A site built from exposed β-strands and loops poses an awkward chemical problem. Greasy side chains lie among charged ones and bare backbone groups, so a binder has to cover the former without stranding the latter away from water. The target here was a NusG-like N-terminal domain-containing protein from Flavobacteriaceae, and the binder was a 65-residue miniprotein with two helices.

Target sequence: MENWYVLYTKPRYEKKVTTKLTELGIAAYCPMLTTKRQWSDRKKLVSTPLISSCIFIHSNENDRANVFQVHGAVRYLFWLGLPAIVKDAEIEAMKLWLQGEIIDAKVKKLQPGDQYDVKEGLFKGKEGIVQEVTKNKLQLILVELGMKITITRGVVNS

Starting binder: GRLYYMSLRFLIAFMEEYYEPIEEFFEGNDDDDGDGEAAQAFFAEFEERMEEFYARLEAEEEEEE

Here is the predicted structure of the unmutated complex.
């Protein structure tokens, strides 16, 4: 059985570790936030890790330790004495959000209490109740899953 | 029973508030690869803060009944 685990990395090693792990055949994911640095009419794309010093590892228990052959892999995050596990569905939702699919769909028109149908990915066809909408944040309650999902869009630095 | 699962919302919120201590730890210990006694103590303390942060969020959610 494979799970998504959380791995601490040295600061600024998140993508480097992810790349090396992938080259070794280890399933690793480093969520990257692409933002536009705006000054007047100029735009520059900047990509940074969404979560500092953390990446995600999809592995079984027997193979988890293989990540430590890569420089910059520090240790797994523990939750209540056990390695923390993130649900597959949340990882997929984050991937869709970072591709802009969820954020770009009618975010400006949503009000708290609105229903929002997820249009792609593992959550496709799931109903969410909008709980909070701001310029850079959309909070959903996924009714069928009993989960709260807060989607924070990358901020264009001003 | 207690679930092993950690929500991404919780993880993102916690790391956004607490990433600077990690940067400061490694800045002062640049040659440390994270398996020494100091690193073990640091992450043990760090995870205690995580449990306290979780309890605070849980208390806030109870107000929504």
């Amino acid at each position: 059985m494979e799970n998504w685990y959380v791995l601490y990395t040295k600061p600024r090693y998140e993508k480097k570790v992810t790349t090396k792990l992938t080259e070794l055949g280890i399933a690793a994911y480093c969520p990257m936030l692409t933002t536009k640095r705006q000054w007047s009419d100029r735009k520059k794309l900047v990509s940074t890790p969404l979560i500092s010093s953390c990446i995600f590892i999809h592995s079984n228990e027997n193979d988890r330790a293989n990540v430590f052959q890569v420089h910059g892999a520090v240790r797994y995050l523990f939750w209540l004495g056990l390695p923390a596990i993130v649900k597959d569905a949340e990882i997929e939702a984050m991937k869709l959000w970072l591709q802009g699919e969820i954020i770009d769909a009618k975010v400006k028109k949503l009000q708290p209490g609105d229903q929002y149908d997820v249009k792609e990915g593992l959550f496709k066809g799931k109903e969410g109740i909008v709980q909070e909408v701001t310029k850079n944040k959309l909070q959903l309650i996924l009714v069928e899953l009993g989960m709260k999902i807060t989607i924070t869009r990358g901020v264009v630095n001003s | 029973g207690r679930l092993y699962y950690m929500s991404l919302r919780f993880l993102i919120a916690f790391m956004e508030e607490y990433y600077e201590p990690i940067e400061e730890f490694f800045e002062g210990n640049d040659d440390d690869d994270g398996d020494g006694e100091a690193a073990q103590a640091f992450f043990a303390e760090f995870e205690e803060r995580m449990e306290e942060f979780y309890a605070r969020l849980e208390a806030e959610e109870e107000e929504e009944e």

Each mutant was made from and compared with the parent, meaning the best design up to that point. Every structure and binding effect described here was computed, not measured.

## Mutant 1: positions 2 and 9

Swapping arginine 2 to proline and arginine 9 to alanine improved predicted binding. Position 2, in the opening loop, had no stable contact either way. In the first helix, Arg9 had only grazed the target's Gln139, whereas Ala9 settled against its Phe123. A small nonpolar group may have suited that ring, though neither swap was tested alone. Both were carried forward.

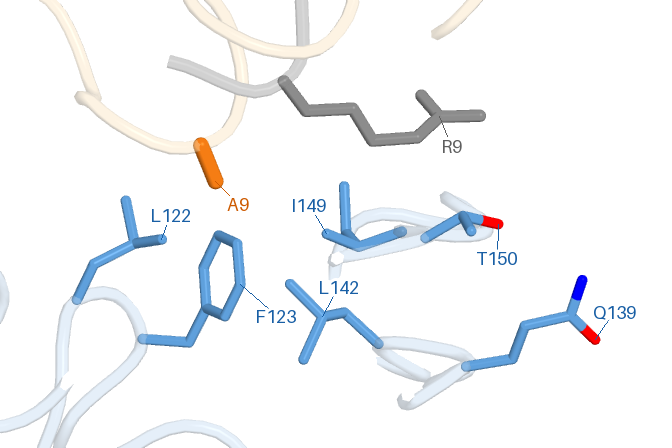
Arginine 9 to alanine near Phe123 and Gln139, with the old side chain gray, the new one orange and target residues blue. Here and below, any dashes link polar atoms that lie close in one sampled model; the text follows the consensus of the predictions, so the two can differ.

## Mutant 2: positions 10 and 44

Phenylalanine 10 to alanine, paired with alanine 44 to methionine, was predicted to weaken binding. Phe10 had rested on the target's Trp79, which alanine did not reach. In the second helix, Met44 merely brushed the target's Arg75, as Ala44 had. The mutant apparently gave up aromatic packing for little in return.

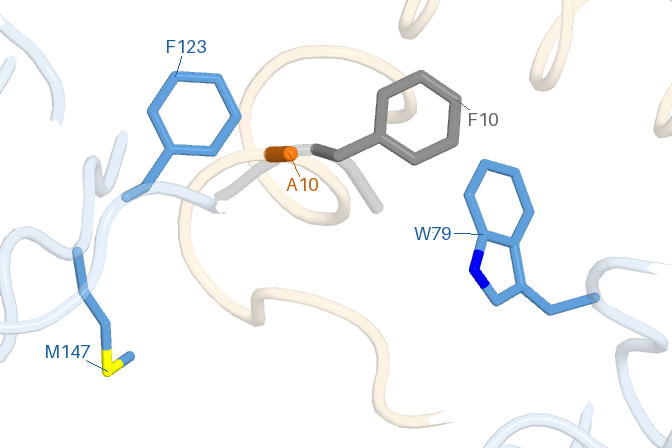
Phenylalanine 10 to alanine beside the target's Trp79, Phe123 and Met147.

## Mutant 3: positions 10 and 47

With phenylalanine 10 to methionine and glutamate 47 to aspartate, predicted binding was essentially unchanged. Met10 still covered the target's Trp79. Asp47, in the second helix, kept the salt bridge to the target's Arg75 and the hydrogen bonds to its Tyr8 and Phe78 backbone. Each replacement seemed able to do the old job, and the parent stayed.

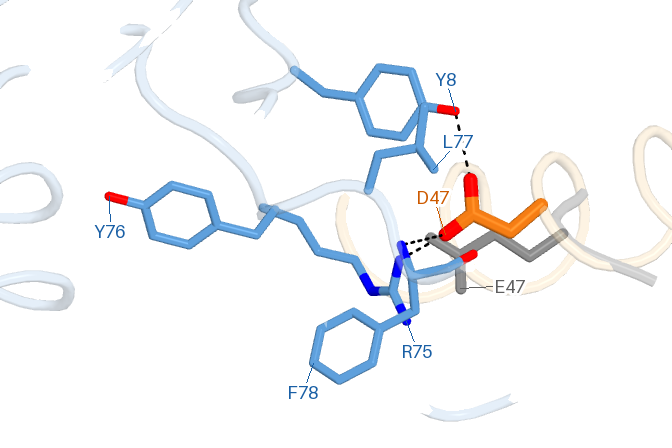
Glutamate 47 to aspartate among the target's Tyr8, Arg75 and Phe78.

## Mutant 4: positions 26 and 54

Changing phenylalanine 26 to tryptophan and tyrosine 54 to isoleucine reduced predicted binding. Late in the first helix, Trp26 kept contact with the target's Lys10, Pro11 and Val74 and added a hydrogen bond to its Tyr8. Ile54 stayed on the target's Trp79. However, the binder shifted, and its Tyr4 lost a backbone hydrogen bond to the target's Ile85, perhaps outweighing the gain.

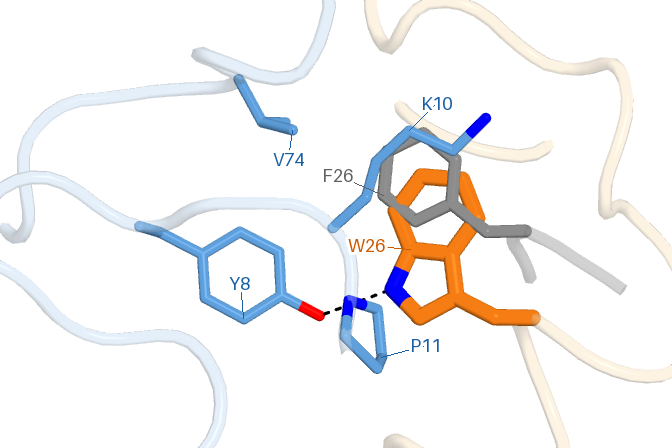
Phenylalanine 26 to tryptophan with the target's Tyr8, Lys10, Pro11 and Val74.

## Mutant 5: positions 11 and 51

The mutant carrying leucine 11 to methionine and glutamate 51 to serine was predicted to bind worse. Met11 touched the same target strand residues as leucine, Val6 and Phe56. Glu51 had lain across the target's Trp79 and Leu80, but serine hardly reached the tryptophan. Glutamate's carbon stem can provide packing, and losing it may have been the cost.

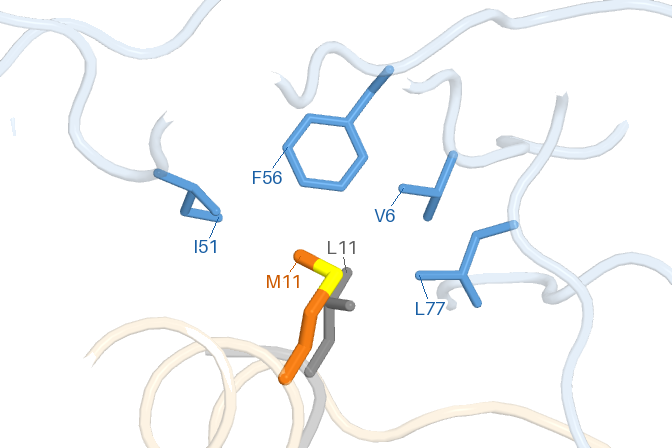
Leucine 11 to methionine near the target's Val6 and Phe56.

## Mutant 6: positions 26 and 43

Together, phenylalanine 26 to tyrosine and phenylalanine 43 to asparagine were predicted to be severely damaging. In the second helix, Phe43 had covered the target's Tyr8, Val74 and Arg75, and small, polar asparagine kept only the arginine. Tyr26 also let go of Val74, the binder moved, and its Glu47 lost both hydrogen bonds. Uncovering this largely nonpolar patch probably contributed.

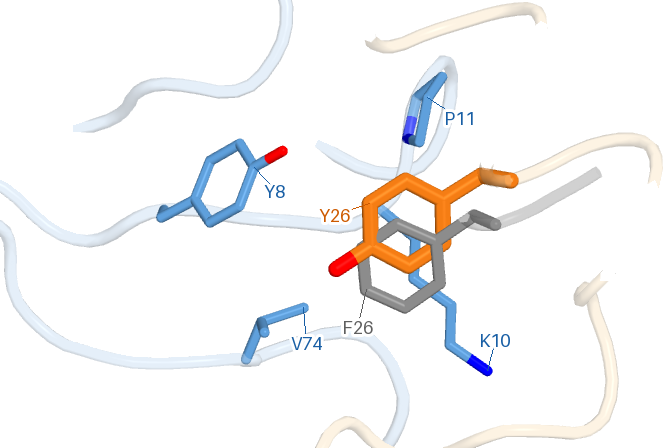
Phenylalanine 26 to tyrosine beside the target's Lys10, Pro11 and Val74.

## Mutant 7: position 61

Glutamate 61 to aspartate was predicted to be tolerated, with no clear gain. Near the end of the second helix, the shorter acid left the target's Leu145 and just skimmed its Gly146. That peripheral contact seemed to matter little, and the swap was not kept.

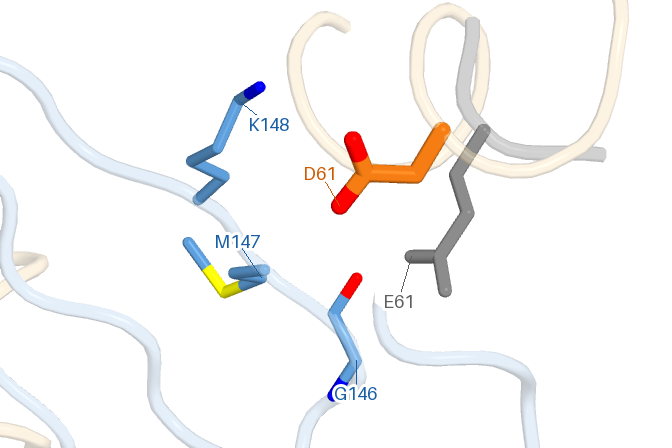
Glutamate 61 to aspartate near the target's Gly146, with the old binder laid onto the new pose.

## Mutant 8: positions 8 and 32

Swapping leucine 8 to lysine and aspartate 32 to serine sharply reduced predicted binding. Early in the first helix, Leu8 had nestled among the target's Phe56, Glu90, Met94 and Leu122. Asp32, between the helices, had made a backbone hydrogen bond to the target's Lys10. The mutant could not be placed reliably, so its contacts were unknown, but a charge in that greasy pocket was a plausible culprit.

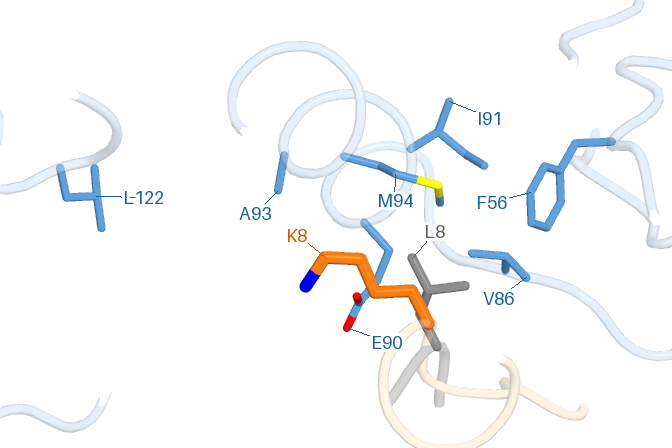
Leucine 8 to lysine with the target's Phe56, Glu90 and Met94.

## Mutant 9: positions 9 and 43

Alanine 9 to glycine, with phenylalanine 43 to tryptophan, was predicted to diminish binding. Glycine, which tends to loosen helices, lost touch with the target's Phe123. Trp43 kept phenylalanine's partners, but the binder's Glu47 lost its hydrogen bond to the target's Tyr8. Either flexibility or crowding could have been responsible.

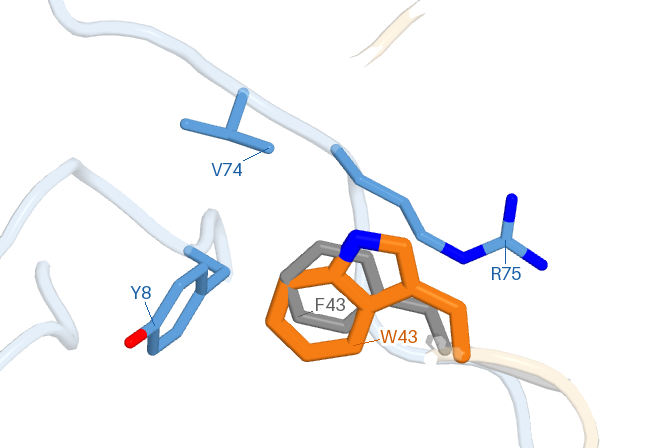
Phenylalanine 43 to tryptophan against the target's Tyr8, Val74 and Arg75.

## Mutant 10: positions 5 and 10

After tyrosine 5 to isoleucine and phenylalanine 10 to leucine, predicted binding was greatly reduced. Tyr5, in the opening loop, had spanned the target's Ile85 and Lys87, while isoleucine reached only the lysine. Leu10 remained on the target's Trp79. Flat rings may have covered these surfaces better, although the modest contact changes did not explain so large a drop.

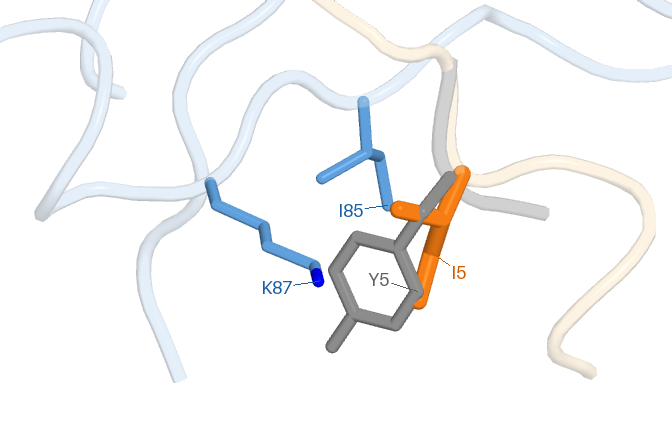
Tyrosine 5 to isoleucine beside the target's Ile85 and Lys87.

## Mutant 11: positions 26 and 54

Combining phenylalanine 26 to tryptophan with tyrosine 54 to methionine was predicted to weaken binding. Trp26 again hydrogen-bonded to the target's Tyr8, and Met54 touched the target's Leu145 as well as Trp79. Meanwhile, the binder's Ile22 and Glu23 came away from the target's Ser53 and Pro11, suggesting that the bigger ring unseated its neighbors.

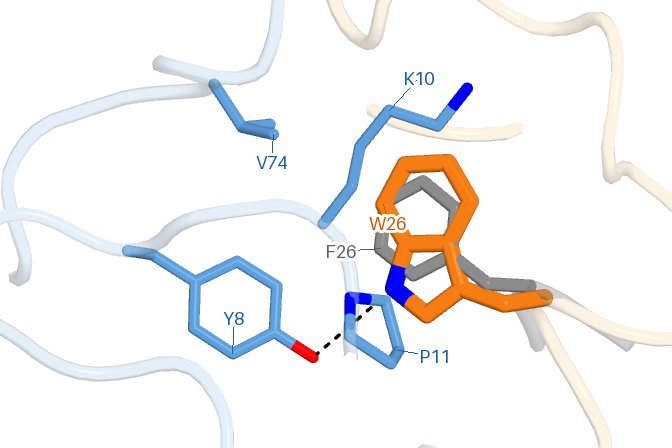
Phenylalanine 26 to tryptophan near the target's Tyr8 and Pro11.

## Mutant 12: position 26

On its own, phenylalanine 26 to valine was predicted to be highly damaging. Valine still met the target's Lys10 and Pro11 but missed its Val74, and binder contacts as distant as Tyr4 loosened. Short, branched and less comfortable in a helix, valine probably could not fill the space the ring had occupied.

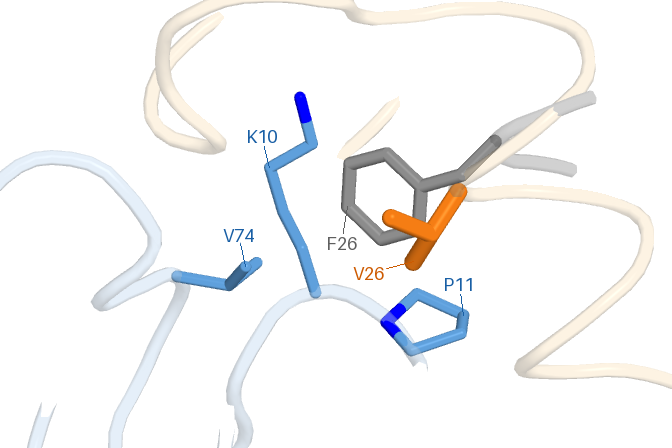
Phenylalanine 26 to valine with the target's Lys10, Pro11 and Val74.

## Mutant 13: position 47

Changing glutamate 47 to leucine reduced predicted binding. The salt bridge to the target's Arg75 disappeared, along with the hydrogen bonds to its Tyr8 and Phe78 backbone, leaving only glancing contact with its Leu77 and Phe78. Since aspartate had preserved that network, the carboxylate appeared more important than side-chain length.

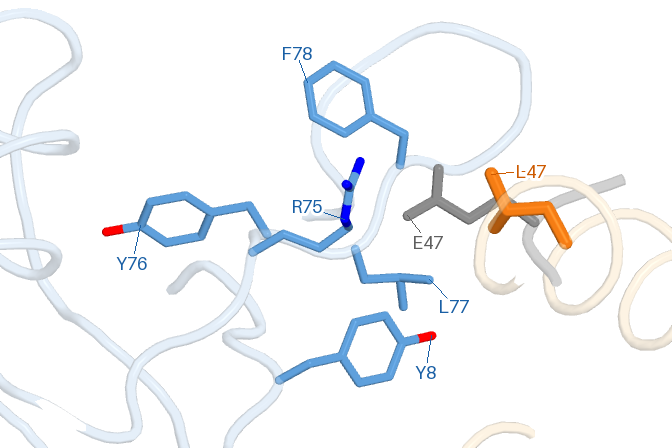
Glutamate 47 to leucine among the target's Tyr8, Arg75, Leu77 and Phe78.

## Mutant 14: position 8

With leucine 8 to arginine, the design was predicted to bind far worse. Arginine formed a salt bridge with the target's Glu90 and stayed against its Met94, but abandoned its Phe56 and Leu122. The ion pair apparently could not repay the lost hydrophobic burial, a reading that also fitted the lysine mutant.

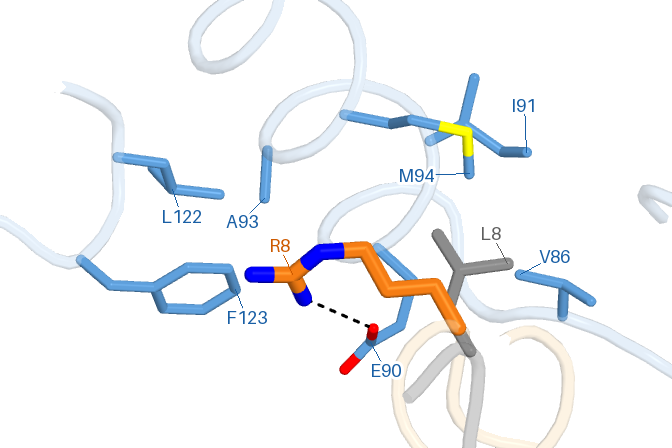
Leucine 8 to arginine near the target's Glu90, Met94 and Leu122.

## Mutant 15: position 6

Methionine 6 to tryptophan was predicted to diminish binding drastically. Met6 had tucked against the target's Leu77, Trp79 and Ala84 while pairing backbones with its Ile85. Tryptophan lost all of this and lay against the target's Thr152 as the binder shifted. The indole was probably too bulky for the original niche.

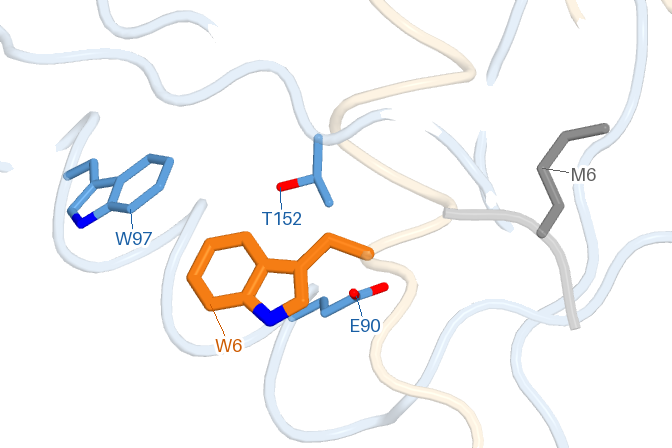
Methionine 6 to tryptophan near the target's Trp97 and Thr152, with the old binder laid onto the new pose.

## Mutant 16: position 4

Tyrosine 4 to glycine was predicted to boost binding. Glycine gave up the ring's contact with the target's Leu80 but retained the backbone hydrogen bond to its Ile85. No new contact explained the gain, though glycine's freedom may have let the loop pair with less strain. This mutant became the parent.

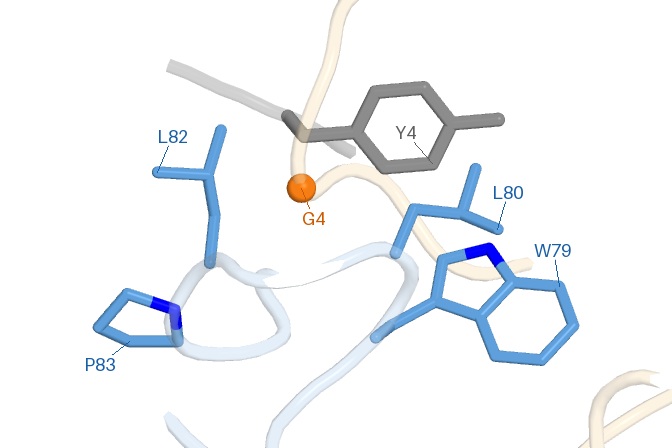
Tyrosine 4 to glycine beside the target's Leu80, Leu82 and Pro83.

## Mutant 17: position 15

Swapping methionine 15 to leucine strongly reduced predicted binding. From the middle of the first helix, both side chains touched the target's Ile51 and Cys54. Elsewhere, the binder's Ile22 left the target's Ser53, and the binder's Glu47 lost its hydrogen bond to the target's Tyr8. Branched leucine may have sat poorly where slender methionine could bend to fit.

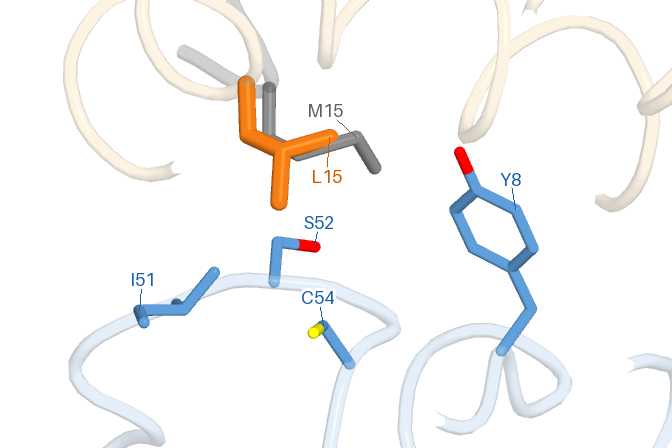
Methionine 15 to leucine against the target's Ile51 and Cys54.

## Mutant 18: positions 16 and 26

Glutamate 16 to asparagine plus phenylalanine 26 to tryptophan was predicted to be damaging. Position 16 scarcely met the target in either form. Trp26 leaned on the target's Tyr8, now without a hydrogen bond, and the binder shifted. All three Trp26 mutants separated the binder's Ile22 from the target's Ser53, pointing to excess bulk, although each carried a second swap.

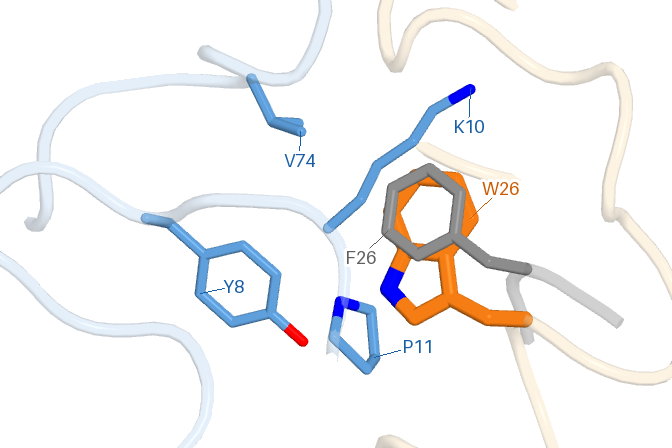
Phenylalanine 26 to tryptophan among the target's Tyr8, Lys10, Pro11 and Val74.

## Mutant 19: positions 6 and 47

Methionine 6 to isoleucine and glutamate 47 to aspartate were together predicted to strengthen binding. Ile6 released the target's Leu77 but held its Trp79, Ala84 and Ile85 backbone, while Asp47 kept all of glutamate's partners. Less flexible side chains may have cost less to hold in place, but the contacts did not reveal which swap helped. Both were kept.

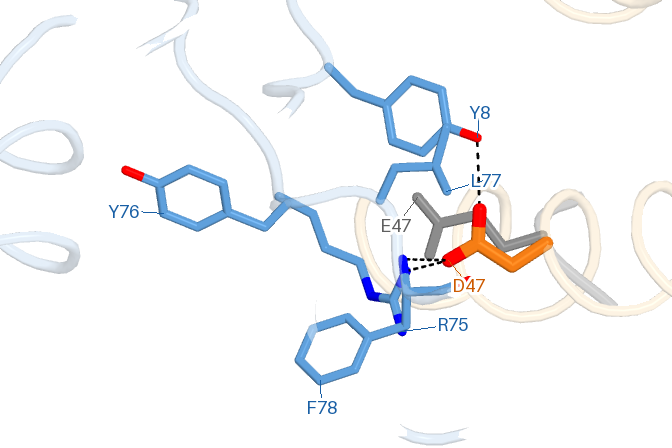
Glutamate 47 to aspartate near the target's Tyr8, Arg75 and Phe78, with the old binder laid onto the new pose.

## The resulting design

Mutant 19 was the best overall and was predicted to bind far better than the starting binder. It had acquired Pro2, Gly4, Ile6, Ala9 and Asp47.

Final binder: GPLGYISLAFLIAFMEEYYEPIEEFFEGNDDDDGDGEAAQAFFAEFDERMEEFYARLEAEEEEEE

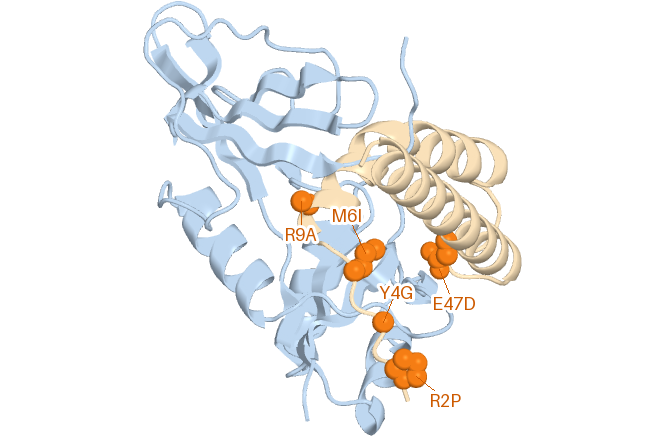
The final complex, with the target pale blue, the binder pale orange and side chains that differ from the start as orange spheres.

## What this target wanted

The predictions favored closely fitted hydrophobic side chains along the binder's first helix: leucine at 8 for the pocket by the target's Phe56 and Met94, methionine at 15 for its Ile51 and Cys54, and phenylalanine at 26 for its Lys10 and Pro11. Paired swaps gave less direct support to the binder's Tyr5, Leu11 and Phe43, and to covering the target's Trp79 with sizable side chains at binder positions 10 and 51.

Polar contacts were favored in two main places. An acid at binder position 47 engaged the target's Arg75, Tyr8 and Phe78 backbone. The opening loop paired with the target's Ile85 backbone, and the best design had glycine at 4 and a medium-sized nonpolar residue at 6.

The predictions argued against a positive charge at binder position 8, a greasy replacement for the acid at 47, leucine at 15, valine at 26, and tryptophan at 6 or, probably, 26. An extra hydrogen bond or salt bridge did not appear to compensate for disturbed packing.